# Substitutions in a minibinder against a flavin reductase family protein

The target is a flavin reductase family protein from Caldiarchaeum subterraneum.

Target sequence: MLRSSRLVRQVFRKVPSNRVHRLFYPQVPAVVSASHDDEVGALLATSIIPVSLEPSMVGVALGKQHRTRRLVEASGCFSVCWLSYEKLERFQLLAEHSEARDKLRQVGLSYRWGEYVRAPVLEDAVAWVECRLEWSREVGDHFFYAARVETAYAVEDFDEYWRFRQYKPILYIGSAKQELPRFLKLSVE

Starting binder: MTKEERAAELRREMARLMAELAERGAQGLVGSPADDEENDRLISQYMKAKRELNEIEGTYDEIL

In silico complex, binder last:
């Protein structure tokens, strides 16, 4: 009789429905920024997805309570910016609630206006896309936004694909209560 | 100091730091090395207070 057949059996745990989103961690966050009437809002989002290749379109889910969502609605546009791990503290602060008229400046992030859309584009971004809202749909406690990509740029570390020599992605893994920090650095040598 | 009193103290400190950062942003104190150094100091204080608050309350933030 052999006992080796039990060496690799998996034991599964049921995941409560209010924890299912954590199965998607780790995720690479990006900054969604928008502006309307001198207000500048930004938030840290992990829900950015490519949703069409032709035309190039992205999707994002934004919480109903977020000011940035309202600015996206009012302006009809937004930017998506990726930052390297060195900016992590400012990334984290974007997740905090703020009443400041210019949240990007509050967290110490300089920006310029987009080339094609009136949305802030972070000076420190390693890549960005400028998005024009095409449609939105209420999805539970969020709105889902589908947007056309008007333009996109990346530093030279992207040559058809990321090389990850200069861009050090941040991996969001959630709670700081775990044995691991909330954010991890992806690094290759 | 009780956990509740410490948590209240941390929330007040966090609000003060956010207000100071907001005022600095409104004054355009962003982007120079000196401005970035001061902003980073304030941000670091905020994040330290936030971590302690989360430990006290057994909480964490999710960004989705």
């Amino acid at each position: 009789m052999l006992r080796s057949s039990r060496l690799v059996r998996q034991v599964f745990r049921k995941v409560p429905s209010n924890r299912v989103h954590r199965l998607f961690y780790p995720q690479v966050p990006a900054v969604v920024s928008a502006s309307h009437d001198d207000e500048v809002g930004a938030l840290l989002a992990t829900s950015i997805i490519p949703v069409s290749l032709e035309p190039s379109m992205v999707g994002v889910a934004l919480g109903k309570q977020h000011r940035t969502r309202r600015l996206v609605e009012a302006s009809g546009c937004f930017s998506v910016c990726w930052l390297s791990y060195e900016k992590l503290e400012r990334f984290q602060l974007l997740a905090e609630h703020s009443e400041a008229r210019d949240k990007l400046r509050q967290v110490g992030l300089s920006y310029r206006w987009g080339e094609y859309v009136r949305a802030p584009v972070l000076e420190d971004a390693v890549a960005w896309v400028e998005c024009r809202l095409e449609w939105s749909r209420e999805v539970g406690d969020h709105f889902f936004y589908a947007a056309r990509v008007e333009t996109a740029y990346a530093v030279e570390d992207f040559d058809e694909y990321w090389r990850f020599r200069q861009y050090k992605p941040i991996l969001y893994i959630g709670s700081a209560k775990q044995e691991l920090p909330r954010f991890l650095k992806l690094s290759v040598e | 100091m009780t956990k509740e009193e410490r948590a209240a103290e941390l929330r007040r400190e966090m609000a003060r730091l956010m207000a100071e950062l907001a005022e600095r942003g409104a004054q355009g104190l962003v982007g120079s090395p000196a401005d970035d150094e001061e902003n980073d100091r304030l941000i670091s204080q905020y994040m330290k207070a936030k971590r302690e608050l989360n430990e006290i309350e057994g909480t964490y933030d999710e960004i989705l």

Every structure and every effect on binding described here comes from computation, not experiment.

## 1. A22H and D40Y

Might the A22H and D40Y variant be expected to bind more poorly than its parent, the best design so far?

Yes, poorer binding is expected, so the starting design remains the parent. There, binder A22 in the first helix rests against target Q106, and binder D40 in the second forms a salt bridge with target R90. The variant cannot be placed reliably, so crowding by the new rings is only a possibility.

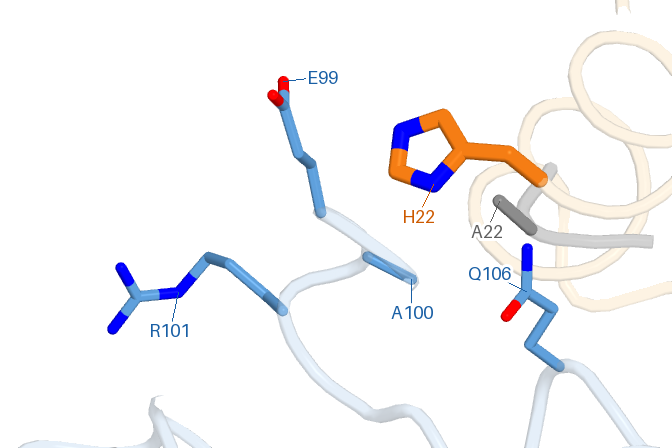
Binder A22H, with the old side chain gray, the new one orange, and target E99, A100, R101 and Q106 blue. The close-ups each come from a single predicted structure, whose polar contacts are dashed; the discussion ignores those that don't recur across predictions.

## 2. V30E

True or false: V30E is predicted to favor binding?

False; it should disfavor binding. Binder V30, in the loop between the helices, nestles against target R105, G108 and S110. Glutamate's contacts are uncertain, but this patch seems to prefer a compact nonpolar group despite the nearby arginine.

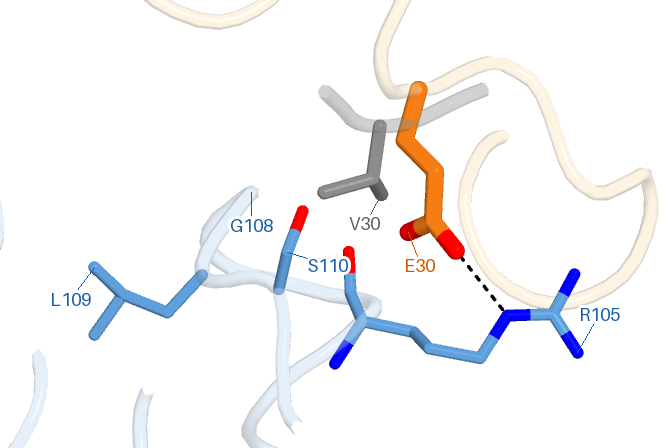
Binder V30E beside target R105, G108, L109 and S110.

## 3. L21Q, Y60L and I63F

Would L21Q, Y60L and I63F strengthen the binder's predicted grip?

No, they weaken it. Binder L21 in the first helix meets target Q106. In the binder's tail, Y60 touches target S175 and K177, and I63 sits against target L44, T46 and Y172. Phenylalanine may fit that site poorly, but no dependable pose emerges and any of the three could be responsible.

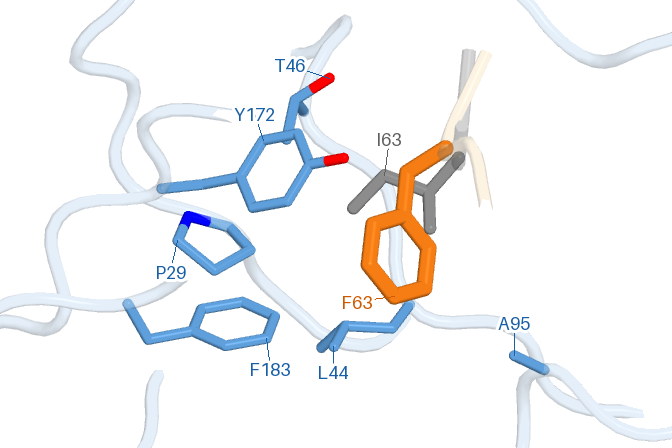
Binder I63F among target L44, T46, A95 and Y172.

## 4. M47V

With M47V, would the binder be expected to hold the target more firmly?

Yes, more firmly, and this variant becomes the parent. On the binder's second helix, methionine contacts target Q92, whereas valine contacts both E89 and Q92. The shorter, less flexible side chain may let the helix settle better. Binder L64 also gains contact with target H142.

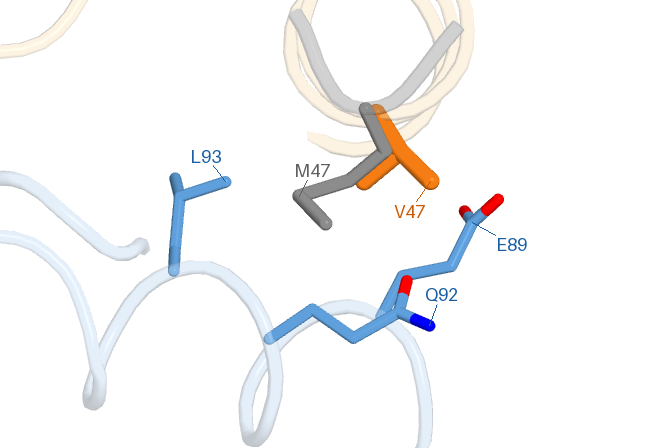
Binder M47V beside target E89, Q92 and L93.

## 5. L21I, V30P and K50L

Is the L21I, V30P and K50L variant predicted to bind more tightly than the parent?

No, far less tightly, and its position on the target is unresolved. Leucine cannot keep binder K50's salt bridge to target E96. Proline may distort the loop lying against target R105 and G108 through S110, while isoleucine changes the shape facing target Q106.

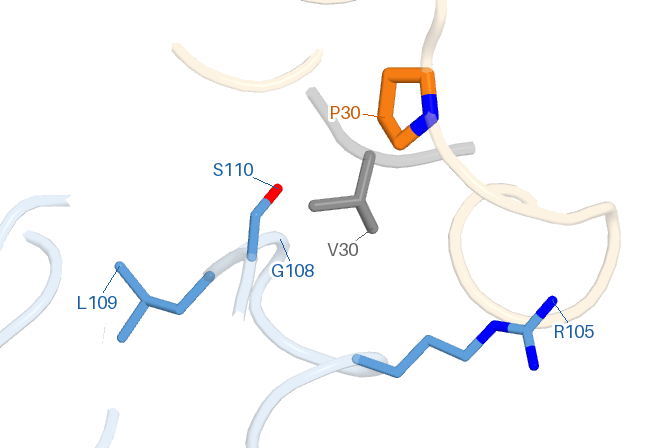
Binder V30P with target R105, G108, L109 and S110.

## 6. L21I, N39G and D61S

Might L21I, N39G and D61S be expected to make binding poorer?

Yes, much poorer, with no trustworthy pose. Binder D61 hydrogen-bonds through its backbone to target R182 but lies near the like-charged target E96. Any relief serine brings is apparently outweighed, perhaps by L21I or by glycine loosening the second helix, where binder N39 only grazes target R90 and G108.

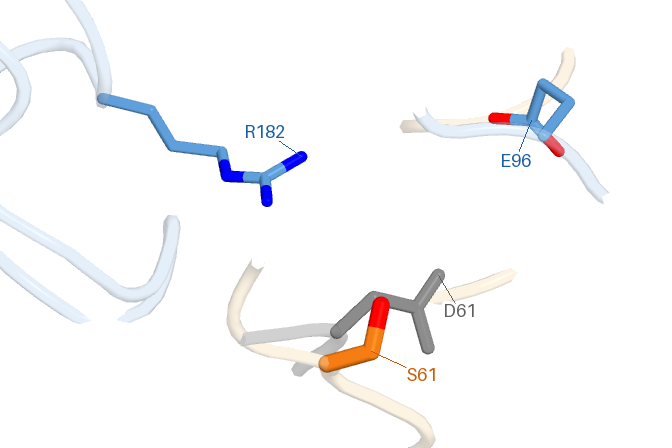
Binder D61S near target E96 and R182.

## 7. L21I and A22G

True or false: relative to the parent, L21I with A22G should favor binding?

False; predicted binding falls sharply, and the new contacts are unknown. Both original residues lean on target Q106. Isoleucine branches close to the backbone and glycine favors helices less than alanine does, so either could unsettle this part of the first helix.

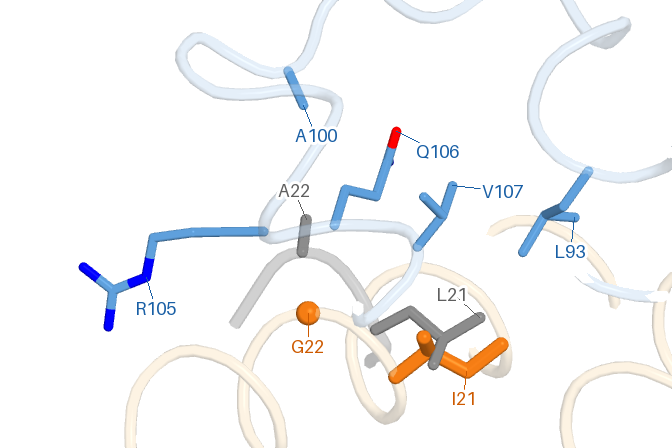
Binder L21I and A22G near target L93, R105, Q106 and V107.

## 8. L21Q, K50Y and D61E

Would L21Q, K50Y and D61E strengthen the modelled grip?

No, it weakens, and the binder finds no clear placement. Tyrosine removes the positive charge paired with target E96, glutamate retains the tail's negative charge, and glutamine makes the side chain facing target Q106 polar. Their effects cannot be separated.

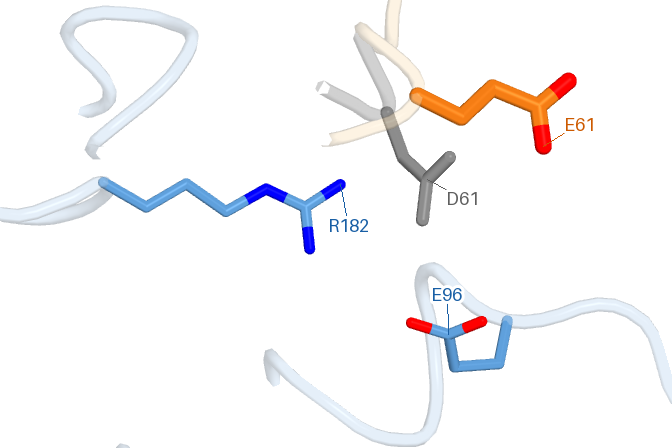
Binder D61E near target E96 and R182.

## 9. L21I, A22D and D40G

Given L21I, A22D and D40G, would the binder be expected to hold on more firmly?

No, far less firmly. The first two alter the surface that meets target Q106, while glycine gives up the salt bridge to target R90 and may soften the second helix. The modelled complex is too uncertain to show which matters.

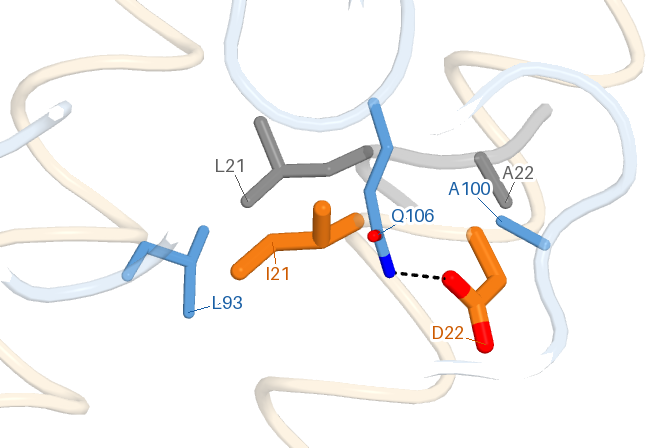
Binder A22D and L21I with target L93, A100 and Q106.

## 10. I43W

Does the I43W variant bind more tightly in the prediction?

No, far less tightly. Binder I43, on the second helix, fits against target E89, R90 and L93. No convincing arrangement is found with tryptophan, which suggests that its double ring is too large for the space between the binder and target helices.

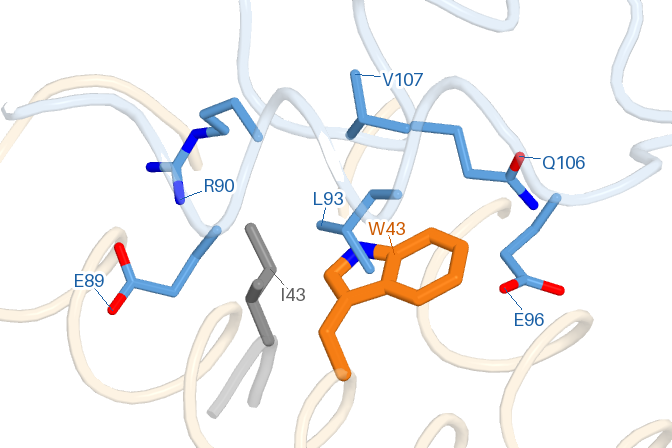
Binder I43W among target E89, R90, L93 and V107.

## 11. M18K and V47F

Might the M18K and V47F variant be expected to bind more poorly?

Yes, far more poorly, and its contacts cannot be assigned. Lysine adds charge at a first-helix position that meets target L93 and Q106 in the starting design. Phenylalanine replaces the compact valine against target E89 and Q92, where a ring may be too bulky.

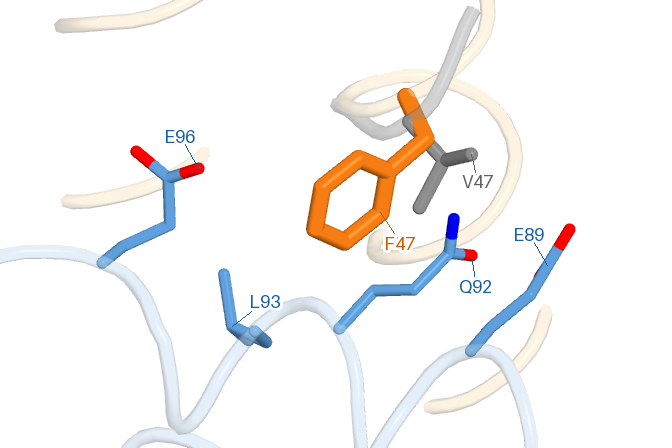
Binder V47F beside target E89, Q92, L93 and E96.

## 12. G25D

True or false: G25D is expected to favor binding?

False; it should strongly disfavor binding. Binder G25, in the first helix, only brushes target R105 and Q106. Although the variant has no reliable pose, a plausible reading is that glycine permits a close approach that leaves no room for a charged side chain.

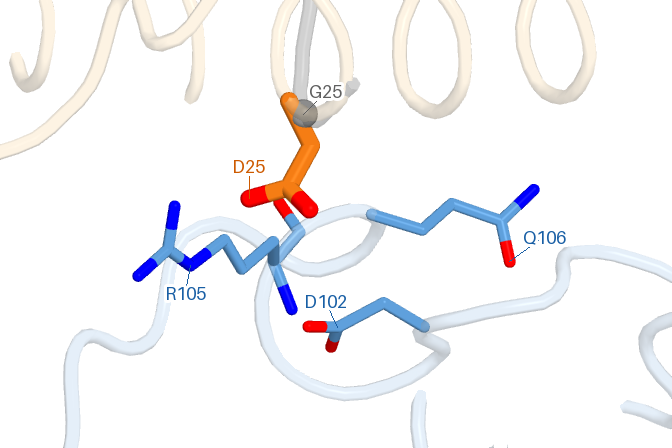
Binder G25D laid onto the parent's pose, with target D102, R105 and Q106.

## 13. L64F

Would L64F strengthen the predicted grip?

Yes, and the substitution is carried forward. At the binder's last position, leucine touches target H142, while phenylalanine also reaches target H21 and S47. The broad ring probably covers this histidine-lined patch better. Elsewhere, binder K50 stops packing against target E96 but keeps the salt bridge.

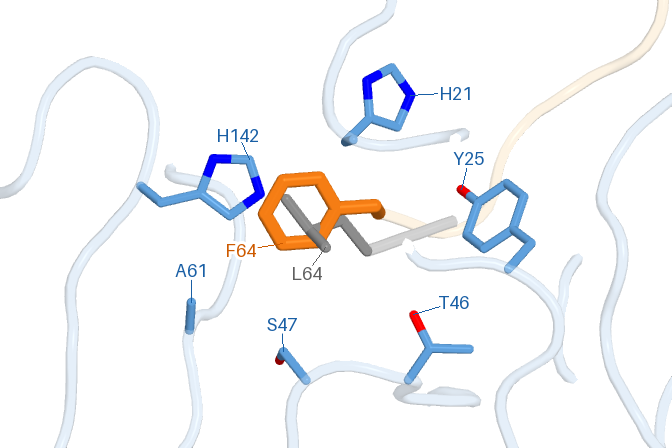
Binder L64F among target H21, Y25, S47 and H142.

## 14. I43V, K50E and I63V

With I43V, K50E and I63V, would the modelled hold be firmer?

No, it is far weaker, with no settled pose. The valines each trim a carbon from a well-packed side chain, one against target E89, R90 and L93, the other against target L44, T46, A95 and Y172. Glutamate likely turns attraction to target E96 into repulsion.

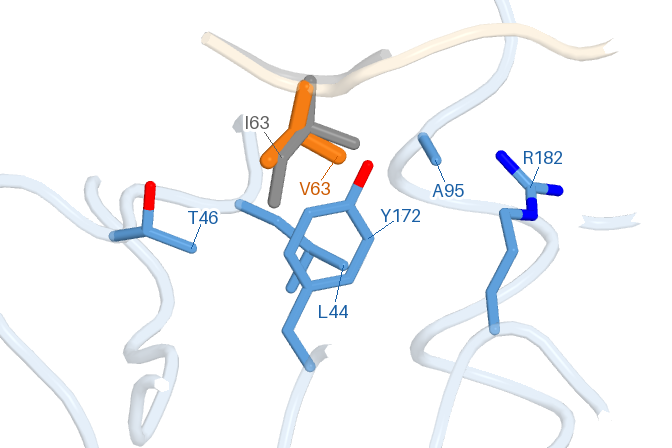
Binder I63V with target L44, T46, A95 and Y172.

## 15. M18K and A22E

Is the M18K and A22E variant computed to bind more tightly than the parent?

No, less tightly. Binder position 18 trades its backbone hydrogen bond to target Q106 for a salt bridge with target E96 and a hydrogen bond to the backbone of target H97. Binder E22 keeps contact with target Q106 and adds A100. These contacts do not readily explain the decline, though partly burying charges may be costly.

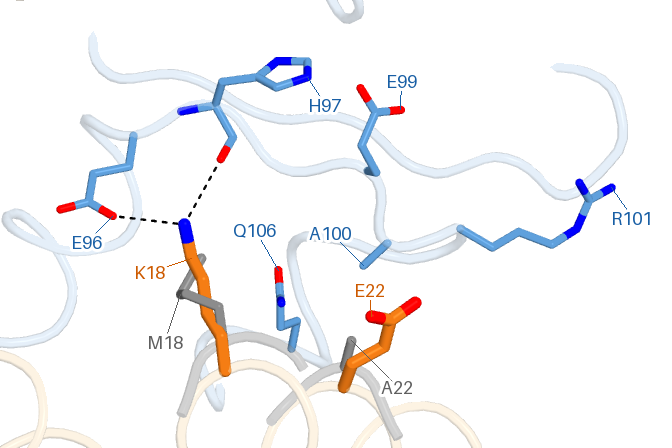
Binder M18K and A22E near target E96, H97, A100 and Q106.

## 16. M18W, E37V and N54S

Might M18W, E37V and N54S be expected to make binding poorer?

No; binding should improve, and all three enter the parent. Binder W18 keeps the backbone hydrogen bond to target Q106, adds a bond to the backbone of target H97, and spreads across target L93, E96, S98, Q106 and V107. Binder positions 37 and 54 make no steady contact before or after, so the visible gains center on the ring, though its effect is not isolated. Binder K50 regains packing against target E96, while binder I63 loses target A95.

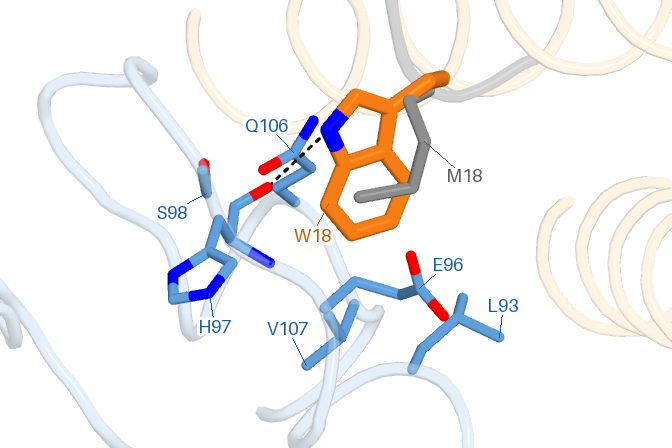
Binder M18W among target L93, E96, H97, S98, Q106 and V107.

## 17. L21I, D40N and E62P

True or false: L21I, D40N and E62P together should favor binding?

False; predicted binding is far worse, and the placement is doubtful. Binder E62 hydrogen-bonds to target H21 and forms a salt bridge with target R22. Proline lacks that carboxylate and constrains the tail. The changes facing target Q106 and R90 could also contribute.

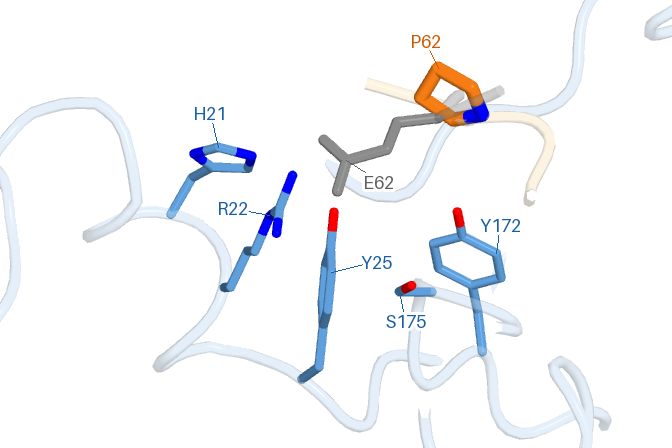
Binder E62P beside target H21, R22, Y25 and Y172.

## 18. D40N and S44P

Would D40N and S44P strengthen the computed grip?

Yes, and both are kept. Binder N40 replaces the salt bridge to target R90 with a hydrogen bond, and binder P44 presses against target E89, which serine only skims. Proline often disrupts helices, but here its packing may repay that cost. Neither substitution is tested alone.

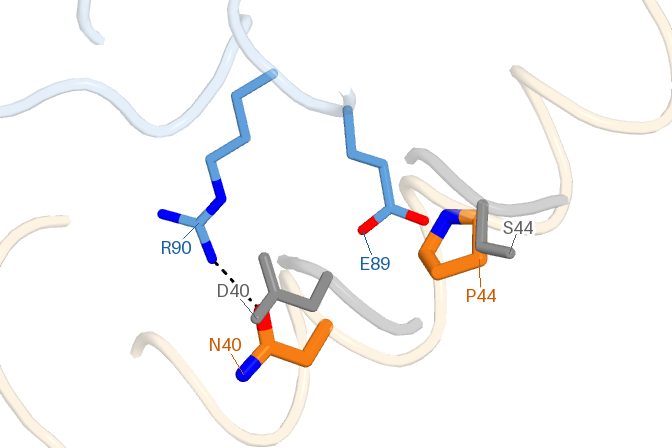
Binder D40N and S44P with target E89 and R90.

## What does this target want from a binder?

The best design carries M18W, E37V, D40N, S44P, M47V, N54S and L64F, and is predicted to bind far better than the start, with a confidently modelled interface.

Final binder: MTKEERAAELRREMARLWAELAERGAQGLVGSPADDVENNRLIPQYVKAKRELSEIEGTYDEIF

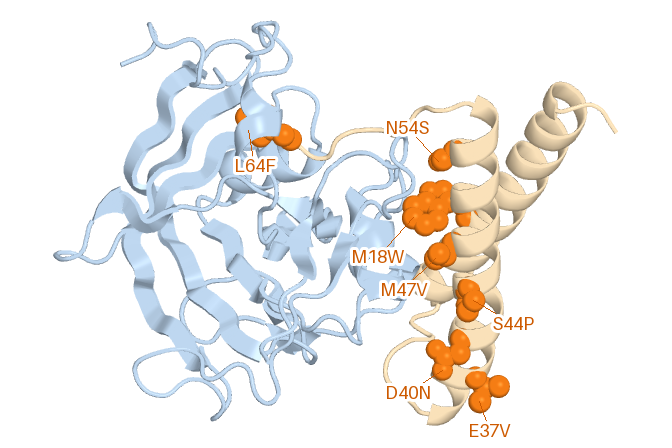
The final complex, with the target pale blue, the binder pale orange, and side chains that differ from the start as orange spheres.

On the binder's first helix, the predictions favor a large aromatic at 18, spanning target L93 to V107, with L21 and a small A22 against target Q106. They also favor glycine at binder position 25 and a compact nonpolar V30 in the loop.

On the second helix, they favor modest nonpolar side chains at 43, 44 and 47 around target E89. Target R90 takes polar partners, a hydrogen bond from binder N40 and a salt bridge from binder D36, while target E96 pairs with binder Y46 and K50. In the tail, they favor an acidic E62 for target H21 and R22, an aliphatic I63 against target L44 and Y172, and an aromatic F64 by target H142.

The clearest things to avoid are acids at binder positions 25 and 30 and tryptophan at 43, each of which lowers predicted binding alone. Every variant altering binder L21, A22, K50 or I63 also fares worse, though always with several substitutions at once.